Editing an antibody Fv against a Streptomyces Tex-like protein

The starting design was an antibody Fv modelled against a Tex-like protein N-terminal domain-containing protein from Streptomyces. All structures and binding effects here were computed, not measured.

Target sequence: MTTSIEGRIAEELGVRERQVKAAVDLLDGGSTVPFIARYRKEATEMLDDAQLRTLEERLRYLRELEDRRTAAGPEGPTRVRTTPVAQPAQPVREGESGKP

Starting design: VH: EVQLQESGPSLVKPSQTLSLTCSVTGDSVTGEPWSWIRKFPGNKLEYMGYISPEGGTLYHPSLKSRISITRDTSKNQYYLQLNSVTTEDTATYYCASNEKPVWGAGTTVTVSS VL: DIVLTQSPATLSVTPGDSVSLSCRASQSIEDRLHWYQQKSHESPRLLIKYASELESGIPSRFSGSGSGTDFTLSINSVETEDFGMYFCQQRYQKLRTFGGGTKLEIK

Computed backbone of the complex, before any changes:
């Protein structure tokens, strides 16, 4: 079982998962890091600029990694191939090696 | 308590511009992203877009050439403008908060000659 | 765009029945799935956020489950006030999308 993206970010930042979830919802709703840091401190239980920037970068990266992993699935960009090809995607600490 | 109230015409002729107003009370129109959502006959919902605190907008790609979301901070209102309407734009239009589960009551707009 | 497919389109049930409504996403959306109820002549009401978190004030007979692409809204012992439309909404992308809806109606 893998830790969720939000759970992973919470561990990396040393904060609670609910703080990450609140920040992710605001980012996905169209709020920017500067806005959240300045006007939504209560909602994120006081995440600061640096934490939010790191959160945004890690969220983007981990979602891109997950999207590439699942895009090779049955309904993704399907190609008829005789052999699967491992790809040039940069490995993360999780060792992902597939290609989109 | 945040409350949203849509206003505007209930009937618009094809090829005209649909203009709606959302009046926001209990929060600032620059205090979060504010959105427009519509429900077609047949109960299909479409997220049309939003305006952010900084004034940036995001629009549904199918509407991008015809839609404009703007605001007036002095009146604490934001607006929907949809150009060149057809009967397929007949719907109930809602303004809504992106952050909170708050929607206006909705206003039904019929596009008909 | 992320497409959400709800099934069934219509559920006809008797009060007291338990039901499950399905929402399937065209790609992983993590737990970024909300469920709304809309009764006739009302605006949508949030029931479940983040796939499984019951919104404050919503009866505990409502519950949600799932992550990734497959999500379920369950109503344990349907009450007469529960009839109406149910929509899922993804909040994974800035451009939010809704499922096509499930109509819960009295048999």
């Amino acid at each position: 079982m893998t830790t969720s993206i939000e759970g992973r970010i919470a561990e990396e930042l040393g904060v609670r998962e609910r703080q990450v979830k609140a920040a992710v919802d605001l980012l996905d709703g169209g709020s920017t890091v500067p806005f959240i840091a300045r006007y939504r401190k209560e909602a994120t239980e006081m995440l600061d600029d640096a934490q939010l920037r790191t959160l945004e970068e890690r969220l983007r990266y981990l979602r891109e990694l997950e999207d590439r992993r699942t895009a090779a699935g049955p309904e993704g960009p399907t190609r008829v191939r005789t052999t699967p090809v491992a790809q040039p995607a940069q490995p993360v600490r999780e060792g992902e090696s597939g290609k989109p | 308590e945040v409350q949203l109230q849509e206003s505007g015409p209930s009937l618009v002729k094809p090829s005209q511009t649909l203009s709606l107003t959302c009046s926001v009370t209990g929060d600032s129109v620059t205090g979060e992203p504010w959105s427009w959502i519509r429900k077609f006959p047949g109960n299909k919902l479409e997220y049309m877009g939003y305006i952010s605190p900084e004034g940036g907008t995001l629009y549904h790609p199918s509407l991008k050439s015809r839609i404009s979301i703007t605001r007036d901070t002095s009146k604490n209102q934001y607006y929907l403008q949809l150009n060149s309407v057809t009967t397929e734009d007949t719907a109930t239009y809602y303004c809504a908060s992106n952050e909170k589960p708050v929607w206006g009551a909705g206003t039904t707009v019929t596009v008909s000659s | 765009d992320i497409v959400l497919t709800q099934s069934p389109a219509t559920l006809s049930v008797t009060p007291g029945d338990s039901v499950s409504l399905s929402c399937r996403a065209s790609q992983s959306i993590e737990d970024r799935l909300h469920w709304y109820q809309q009764k006739s002549h009302e605006s949508p009401r949030l029931l479940i956020k983040y796939a499984s978190e019951l919104e404050s004030g919503i009866p505990s007979r409502f519950s949600g489950s799932g992550s990734g692409t497959d999500f379920t809204l369950s109503i344990n012992s349907v009450e007469t006030e529960d009839f109406g439309m149910y929509f899922c909404q993804q909040r994974y992308q800035k451009l939010r999308t809704f499922g096509g809806g499930t109509k819960l109606e009295i048999k």

HC and LC mark the binder's heavy and light chains, each numbered sequentially. The HC sat over a target loop, with HC Asn98 hydrogen bonded to the backbone of target Gly29, and HC Pro33 and Tyr50 against target Gly30. Nearby, HC Glu99 paired with target Arg40. The LC faced charged helices, where LC Arg32 formed salt bridges with target Glu6, Asp25 and Asp28, and LC Tyr92 rested on target Arg63. Each variant was compared with the parent, meaning the best design up to that point.

1. Phenylalanine in place of LC Tyr50, with alanine in place of LC Tyr92, was predicted to weaken binding greatly. Phe50 stayed against target Asp25 but lost target Lys21, while Ala92 hardly reached target Arg63. The binder shifted, and LC Glu30 lost its salt bridge to that arginine. Either edit could have been responsible.

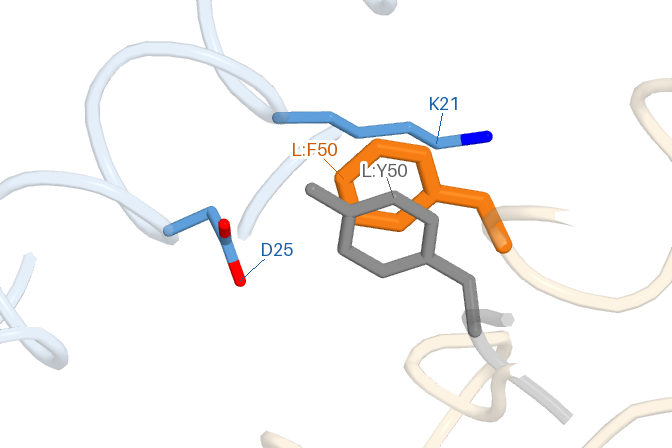
Phenylalanine in place of LC Tyr50, with the old side chain gray, the new one orange, and target Lys21 and Asp25 blue. The close-ups each come from a single predicted structure, whose polar contacts are dashed; the discussion ignores those that don't recur across predictions.

2. The variant with methionine in place of HC Glu99 was a worse predicted binder than the parent. Glutamate had touched target Leu26 and paired with Arg40. Methionine lay against target Asp25, Leu26 and Gly29, but its wider packing apparently could not repay the lost salt bridge.

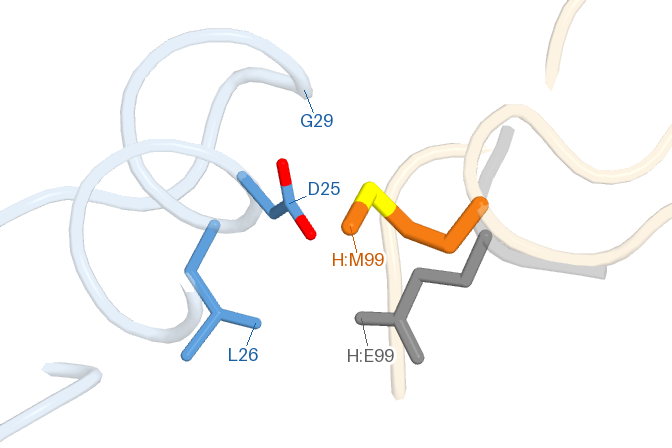
Methionine in place of HC Glu99 near target Asp25, Leu26 and Gly29, with the parent overlaid on the new pose.

3. With leucine in place of LC Tyr92, the design ranked far below the parent in predicted binding. Leucine only grazed target Asp28 and Arg63, and the pose moved. An aromatic ring offers arginine a broad, flat surface, which a branched aliphatic side chain probably could not replace.

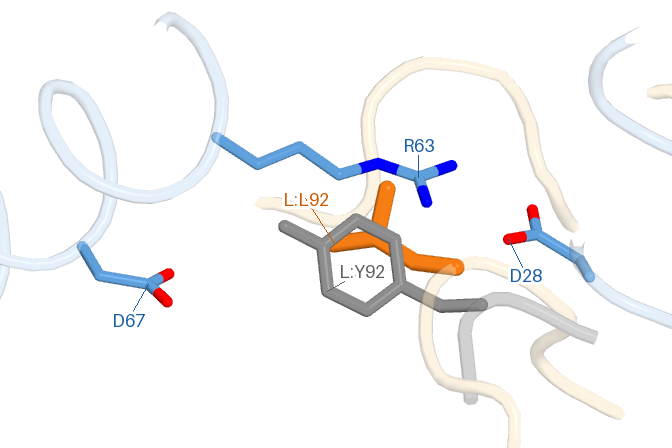
Leucine in place of LC Tyr92, beside target Asp28, Arg63 and Asp67.

4. Asparagine in place of LC Lys94 seemed to do little to predicted binding, and the parent stayed. Lysine had leaned on target Gly30, whereas asparagine merely brushed that region. LC Arg91 also lost its salt bridge to target Asp25 as the binder moved, suggesting that neither contact was essential.

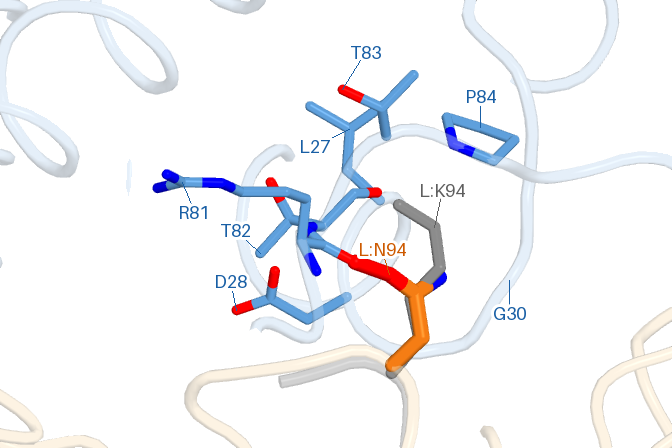
Asparagine in place of LC Lys94 near target Leu27, Asp28 and Gly30, with the parent overlaid on the new pose.

5. With lysine in place of HC Pro53, modelled binding was far weaker than in the parent. Proline had rested against target Phe35. The variant could not be placed reliably, so its contacts are unknown, though a flexible, charged side chain may suit that aromatic patch poorly.

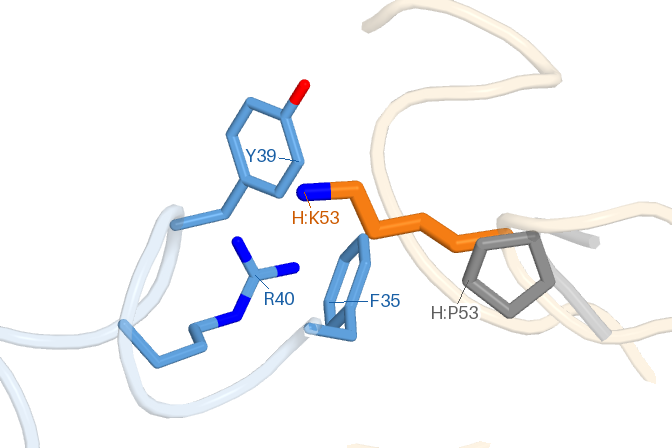
Lysine in place of HC Pro53, superimposed on the parent's pose near target Phe35, Tyr39 and Arg40.

6. Leucine in place of HC Glu54, plus isoleucine in place of HC Glu99, was predicted to weaken binding sharply. The glutamates had supplied a hydrogen bond to target Thr32 and the salt bridge to target Arg40, respectively. Hydrocarbon side chains can make neither, but no dependable pose emerged to show what happened.

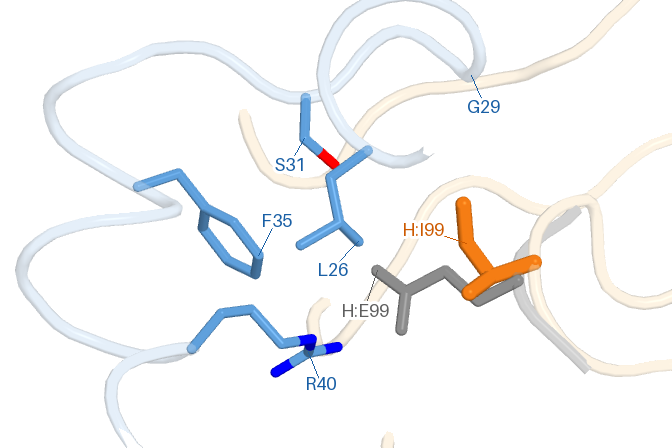
Isoleucine in place of HC Glu99, superimposed on the parent's pose near target Leu26, Phe35 and Arg40.

7. The variant with tryptophan in place of HC Ser52 and glutamine in place of HC Glu99 was a much worse predicted binder. Serine had just skimmed target Gly30, and glutamine lacked the charge that had paired with target Arg40. The pose was uncertain, leaving both added bulk and lost charge as possible causes.

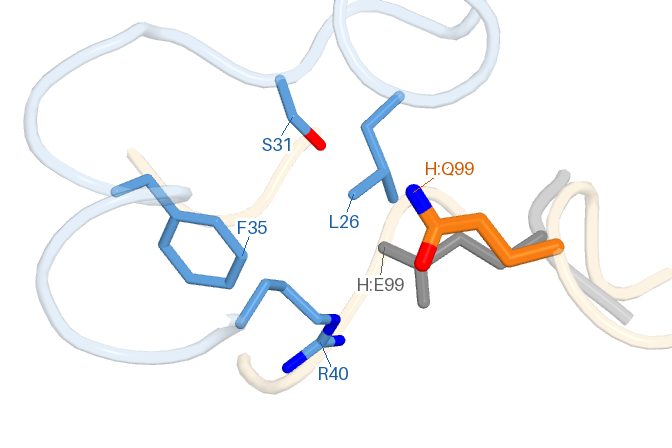
Glutamine in place of HC Glu99, superimposed on the parent's pose near target Leu26, Ser31 and Arg40.

8. With glutamine in place of both HC Tyr50 and HC Asn98, predicted binding fell far below the parent's. Gln50 traded packing on target Gly30 for a hydrogen bond to the Gly29 backbone, while Gln98 lost the bond asparagine had made there. The pose shifted, separating LC Arg32 from target Asp28. Bonding to the loop from another position apparently did not compensate.

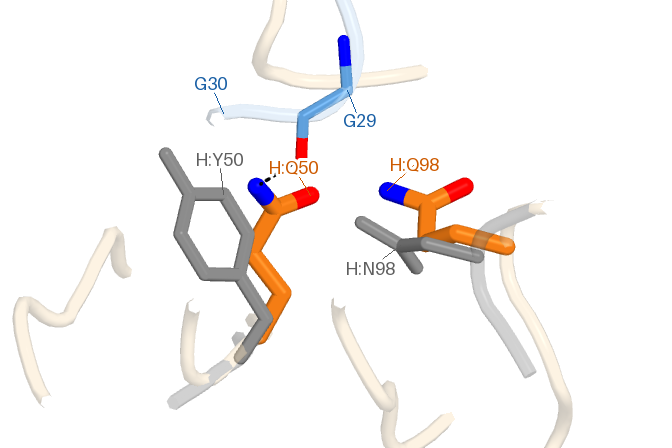
Glutamine in place of HC Tyr50 and HC Asn98, beside target Gly29 and Gly30.

9. Aspartate in place of HC Gly31, with alanine in place of HC Ser52, seemed to hurt predicted binding. Position 31 kept its backbone hydrogen bond to target Arg40, and position 52 still lightly touched target Gly30. LC Arg96 even gained a bond to the backbone of target Asp28, so the contacts did not explain the decline.

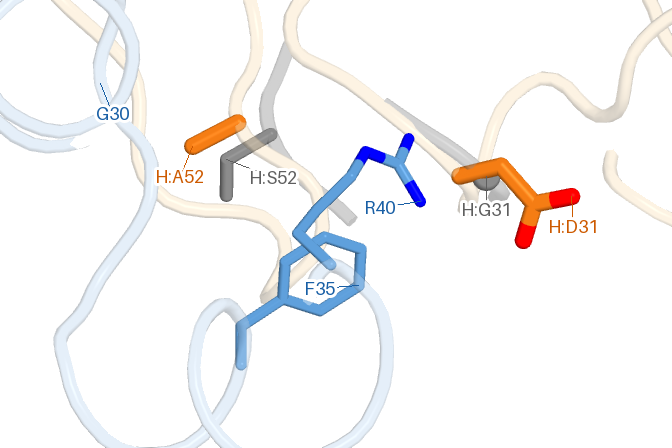
Aspartate in place of HC Gly31 and alanine in place of HC Ser52, near target Gly30, Phe35 and Arg40.

10. With isoleucine in place of HC Pro53, computed binding was weaker than in the parent. Isoleucine kept target Phe35 and added packing on Ser31 and a backbone hydrogen bond with Gly30. However, the binder shifted, breaking the salt bridges from LC Glu30 to target Arg63 and from LC Arg32 to target Asp28. Those distant losses may have outweighed the local gains.

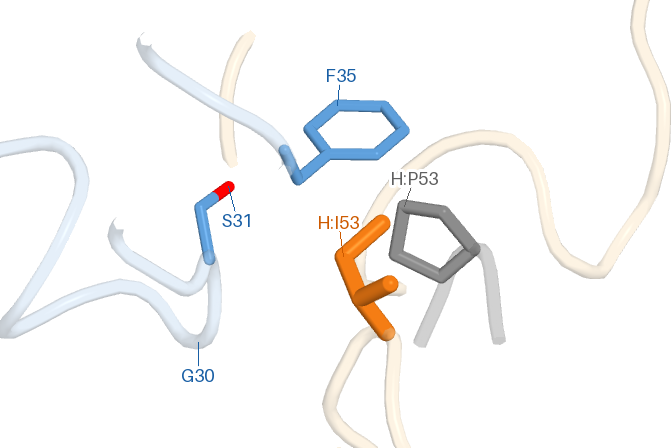
Isoleucine in place of HC Pro53, beside target Gly30, Ser31 and Phe35.

11. Tryptophan in place of LC Tyr92 was predicted to strengthen binding, and this variant became the parent. Tryptophan kept the packing on target Arg63, added a backbone hydrogen bond to it, and reached target Ile5. LC Glu30 gave up target Arg63 to touch Ser4 and bond with the Ile5 backbone, and no longer sat close to the like-charged target Glu6. The larger aromatic face probably covered a patch that alanine and leucine had scarcely reached.

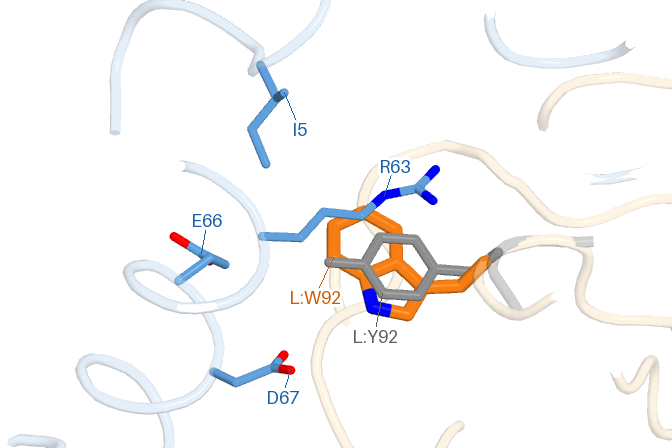
Tryptophan in place of LC Tyr92 near target Ile5, Arg63, Glu66 and Asp67, with the earlier binder overlaid on the new pose.

12. The variant with asparagine in place of LC Gln27 and proline in place of LC Arg32 was a far worse predicted binder than the new parent. The shorter amide lost a hydrogen bond to target Asp67. Proline made no lasting contact where arginine had engaged target Glu6, Asp25 and Asp28. Abandoning that acidic cluster was a plausible cause, although neither edit was tested alone.

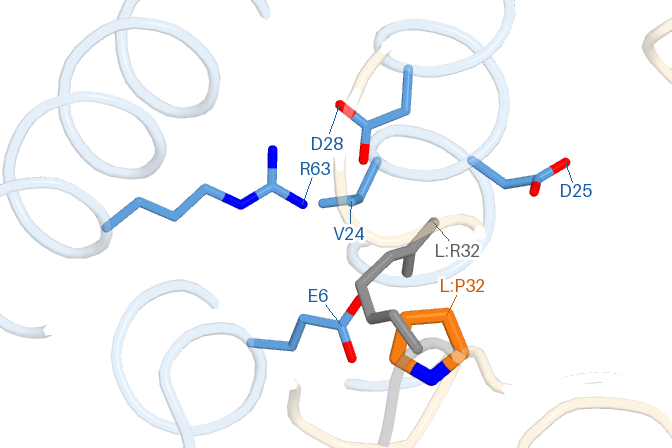
Proline in place of LC Arg32, near target Glu6, Asp25 and Asp28.

13. With glycine in place of LC Ser28 and asparagine in place of LC Asp31, the design ranked above the parent in predicted binding, and both edits were carried forward. Serine had only brushed target Glu66 and Thr70, whereas glycine made a backbone hydrogen bond to Thr70. Asn31 had no stable contact, but the edit removed a negative charge beside target Glu6. In the shifted pose, LC Glu53 took over the salt bridge to target Lys21. Backbone freedom, reduced repulsion or both may have helped.

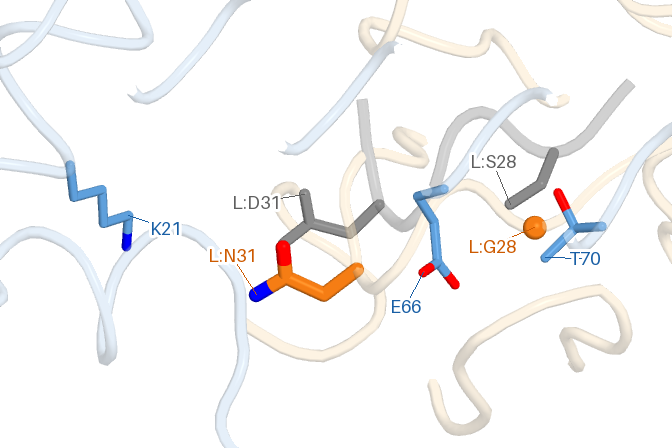
Glycine in place of LC Ser28 and asparagine in place of LC Asp31, near target Lys21, Glu66 and Thr70.

14. Phenylalanine in place of HC Tyr59, with tyrosine in place of HC Glu99, seemed to hurt predicted binding badly. Position 59 had no consistent contact before or after. Tyr99 lay against target Asp25 and Leu26 but lost the pairing with Arg40, making it the likelier culprit.

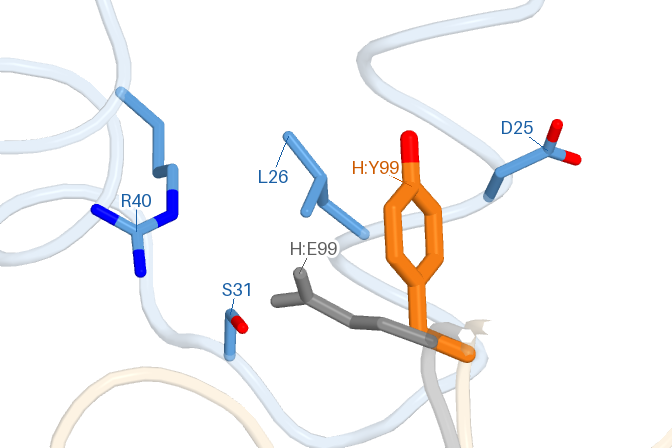
Tyrosine in place of HC Glu99, near target Asp25, Leu26 and Arg40.

15. With leucine in place of both HC Glu99 and LC Gly28, modelled binding was far weaker than in the parent. HC Leu99 touched target Leu26 and Gly29 without the Arg40 salt bridge. LC Leu28 lay against target Glu66 and Thr70 without the backbone hydrogen bond. Both exchanged a polar interaction for packing, and their costs could not be separated.

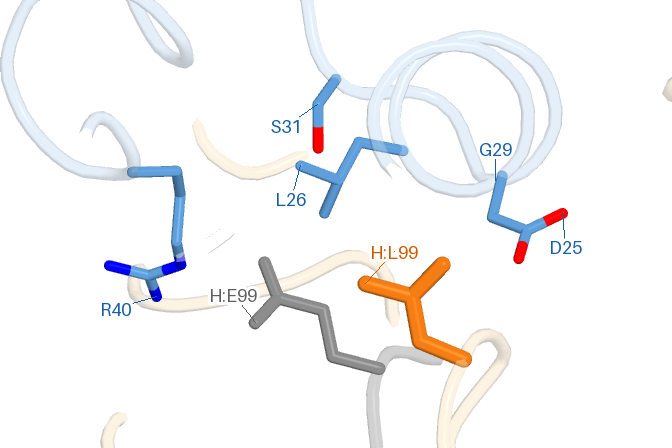
Leucine in place of HC Glu99, near target Leu26, Gly29 and Arg40.

16. Glutamine in place of HC Tyr59, with histidine in place of HC Asn98, was predicted to weaken binding greatly. Position 59 still made no regular contact. Histidine rested on target Gly29 without asparagine's hydrogen bond, and HC Glu99 lost target Leu26 and Arg40. The ring may have displaced its neighbour as the binder moved.

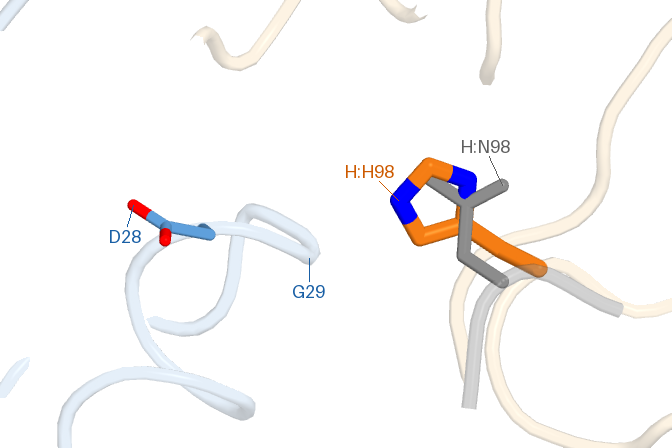
Histidine in place of HC Asn98, beside target Asp28 and Gly29.

17. The variant with tyrosine in place of HC Ser52 was a much worse predicted binder. Tyrosine pressed against target Gly30, which serine had only skimmed. The pose changed, HC Glu99 gained a hydrogen bond to target Ser31, and LC Lys94 left target Asp28. The contacts gave no clear explanation, though a large ring may fit poorly beside this loop.

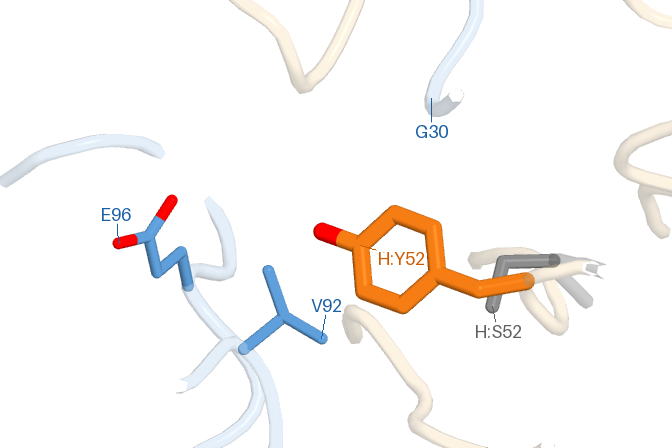
Tyrosine in place of HC Ser52, near target Gly30, Val92 and Glu96.

18. With asparagine in place of HC Tyr59, the design ranked roughly alongside the parent in predicted binding, and the edit was not kept. Tyrosine had made no persistent contact and asparagine only grazed target Ser97, consistent with a peripheral position.

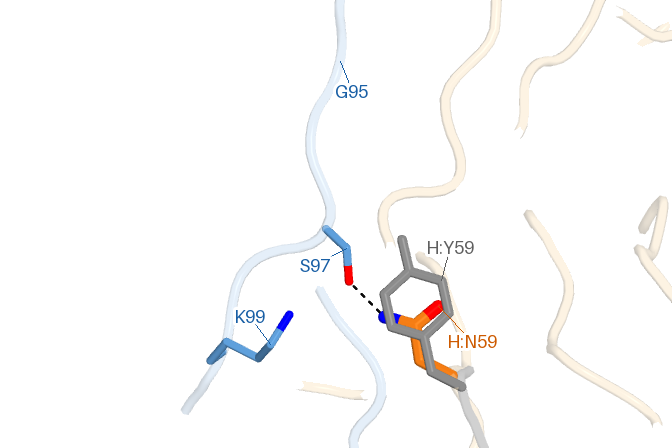
Asparagine in place of HC Tyr59, near target Gly95, Ser97 and Lys99.

The best design overall was variant 13, carrying LC Gly28, Asn31 and Trp92 with an unchanged HC. It was predicted to bind far better than the starting design, with a confidently modelled interface.

Final design: VH: EVQLQESGPSLVKPSQTLSLTCSVTGDSVTGEPWSWIRKFPGNKLEYMGYISPEGGTLYHPSLKSRISITRDTSKNQYYLQLNSVTTEDTATYYCASNEKPVWGAGTTVTVSS VL: DIVLTQSPATLSVTPGDSVSLSCRASQGIENRLHWYQQKSHESPRLLIKYASELESGIPSRFSGSGSGTDFTLSINSVETEDFGMYFCQQRWQKLRTFGGGTKLEIK

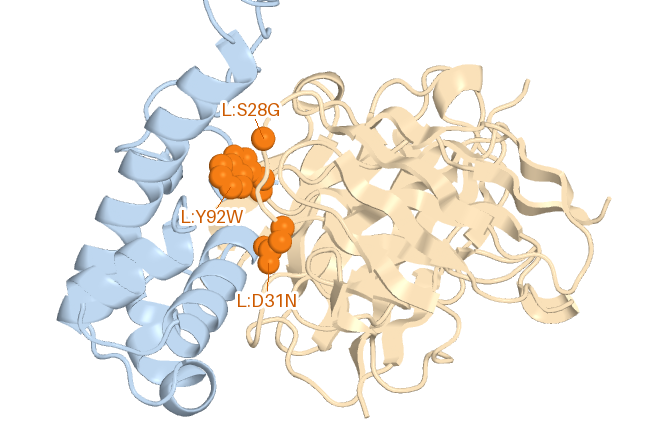
The final complex, with the target pale blue, the binder pale orange and side chains that differ from the start as orange spheres.

On the HC, the predictions favor glutamate at 99 facing target Arg40, since every variant lacking it fared worse. They also favor compact residues around the target's Gly29 to Phe35 stretch: serine at 52, proline at 53 and, judging from paired edits, asparagine at 98 to bond with the loop backbone. HC Gly31, Tyr50 and Glu54 look worth keeping on similarly indirect evidence.

On the LC, they favor a large aromatic at 92, with tryptophan spanning target Ile5 and Arg63. Paired edits support arginine at 32 for the target's acidic cluster, and glycine at 28 together with neutral asparagine at 31. LC 94 and HC 59 each tolerated asparagine without gain. The predictions argue against aliphatic residues at LC 92, bulky rings at HC 52, and trading polar contacts for extra hydrophobic packing, especially at HC 99.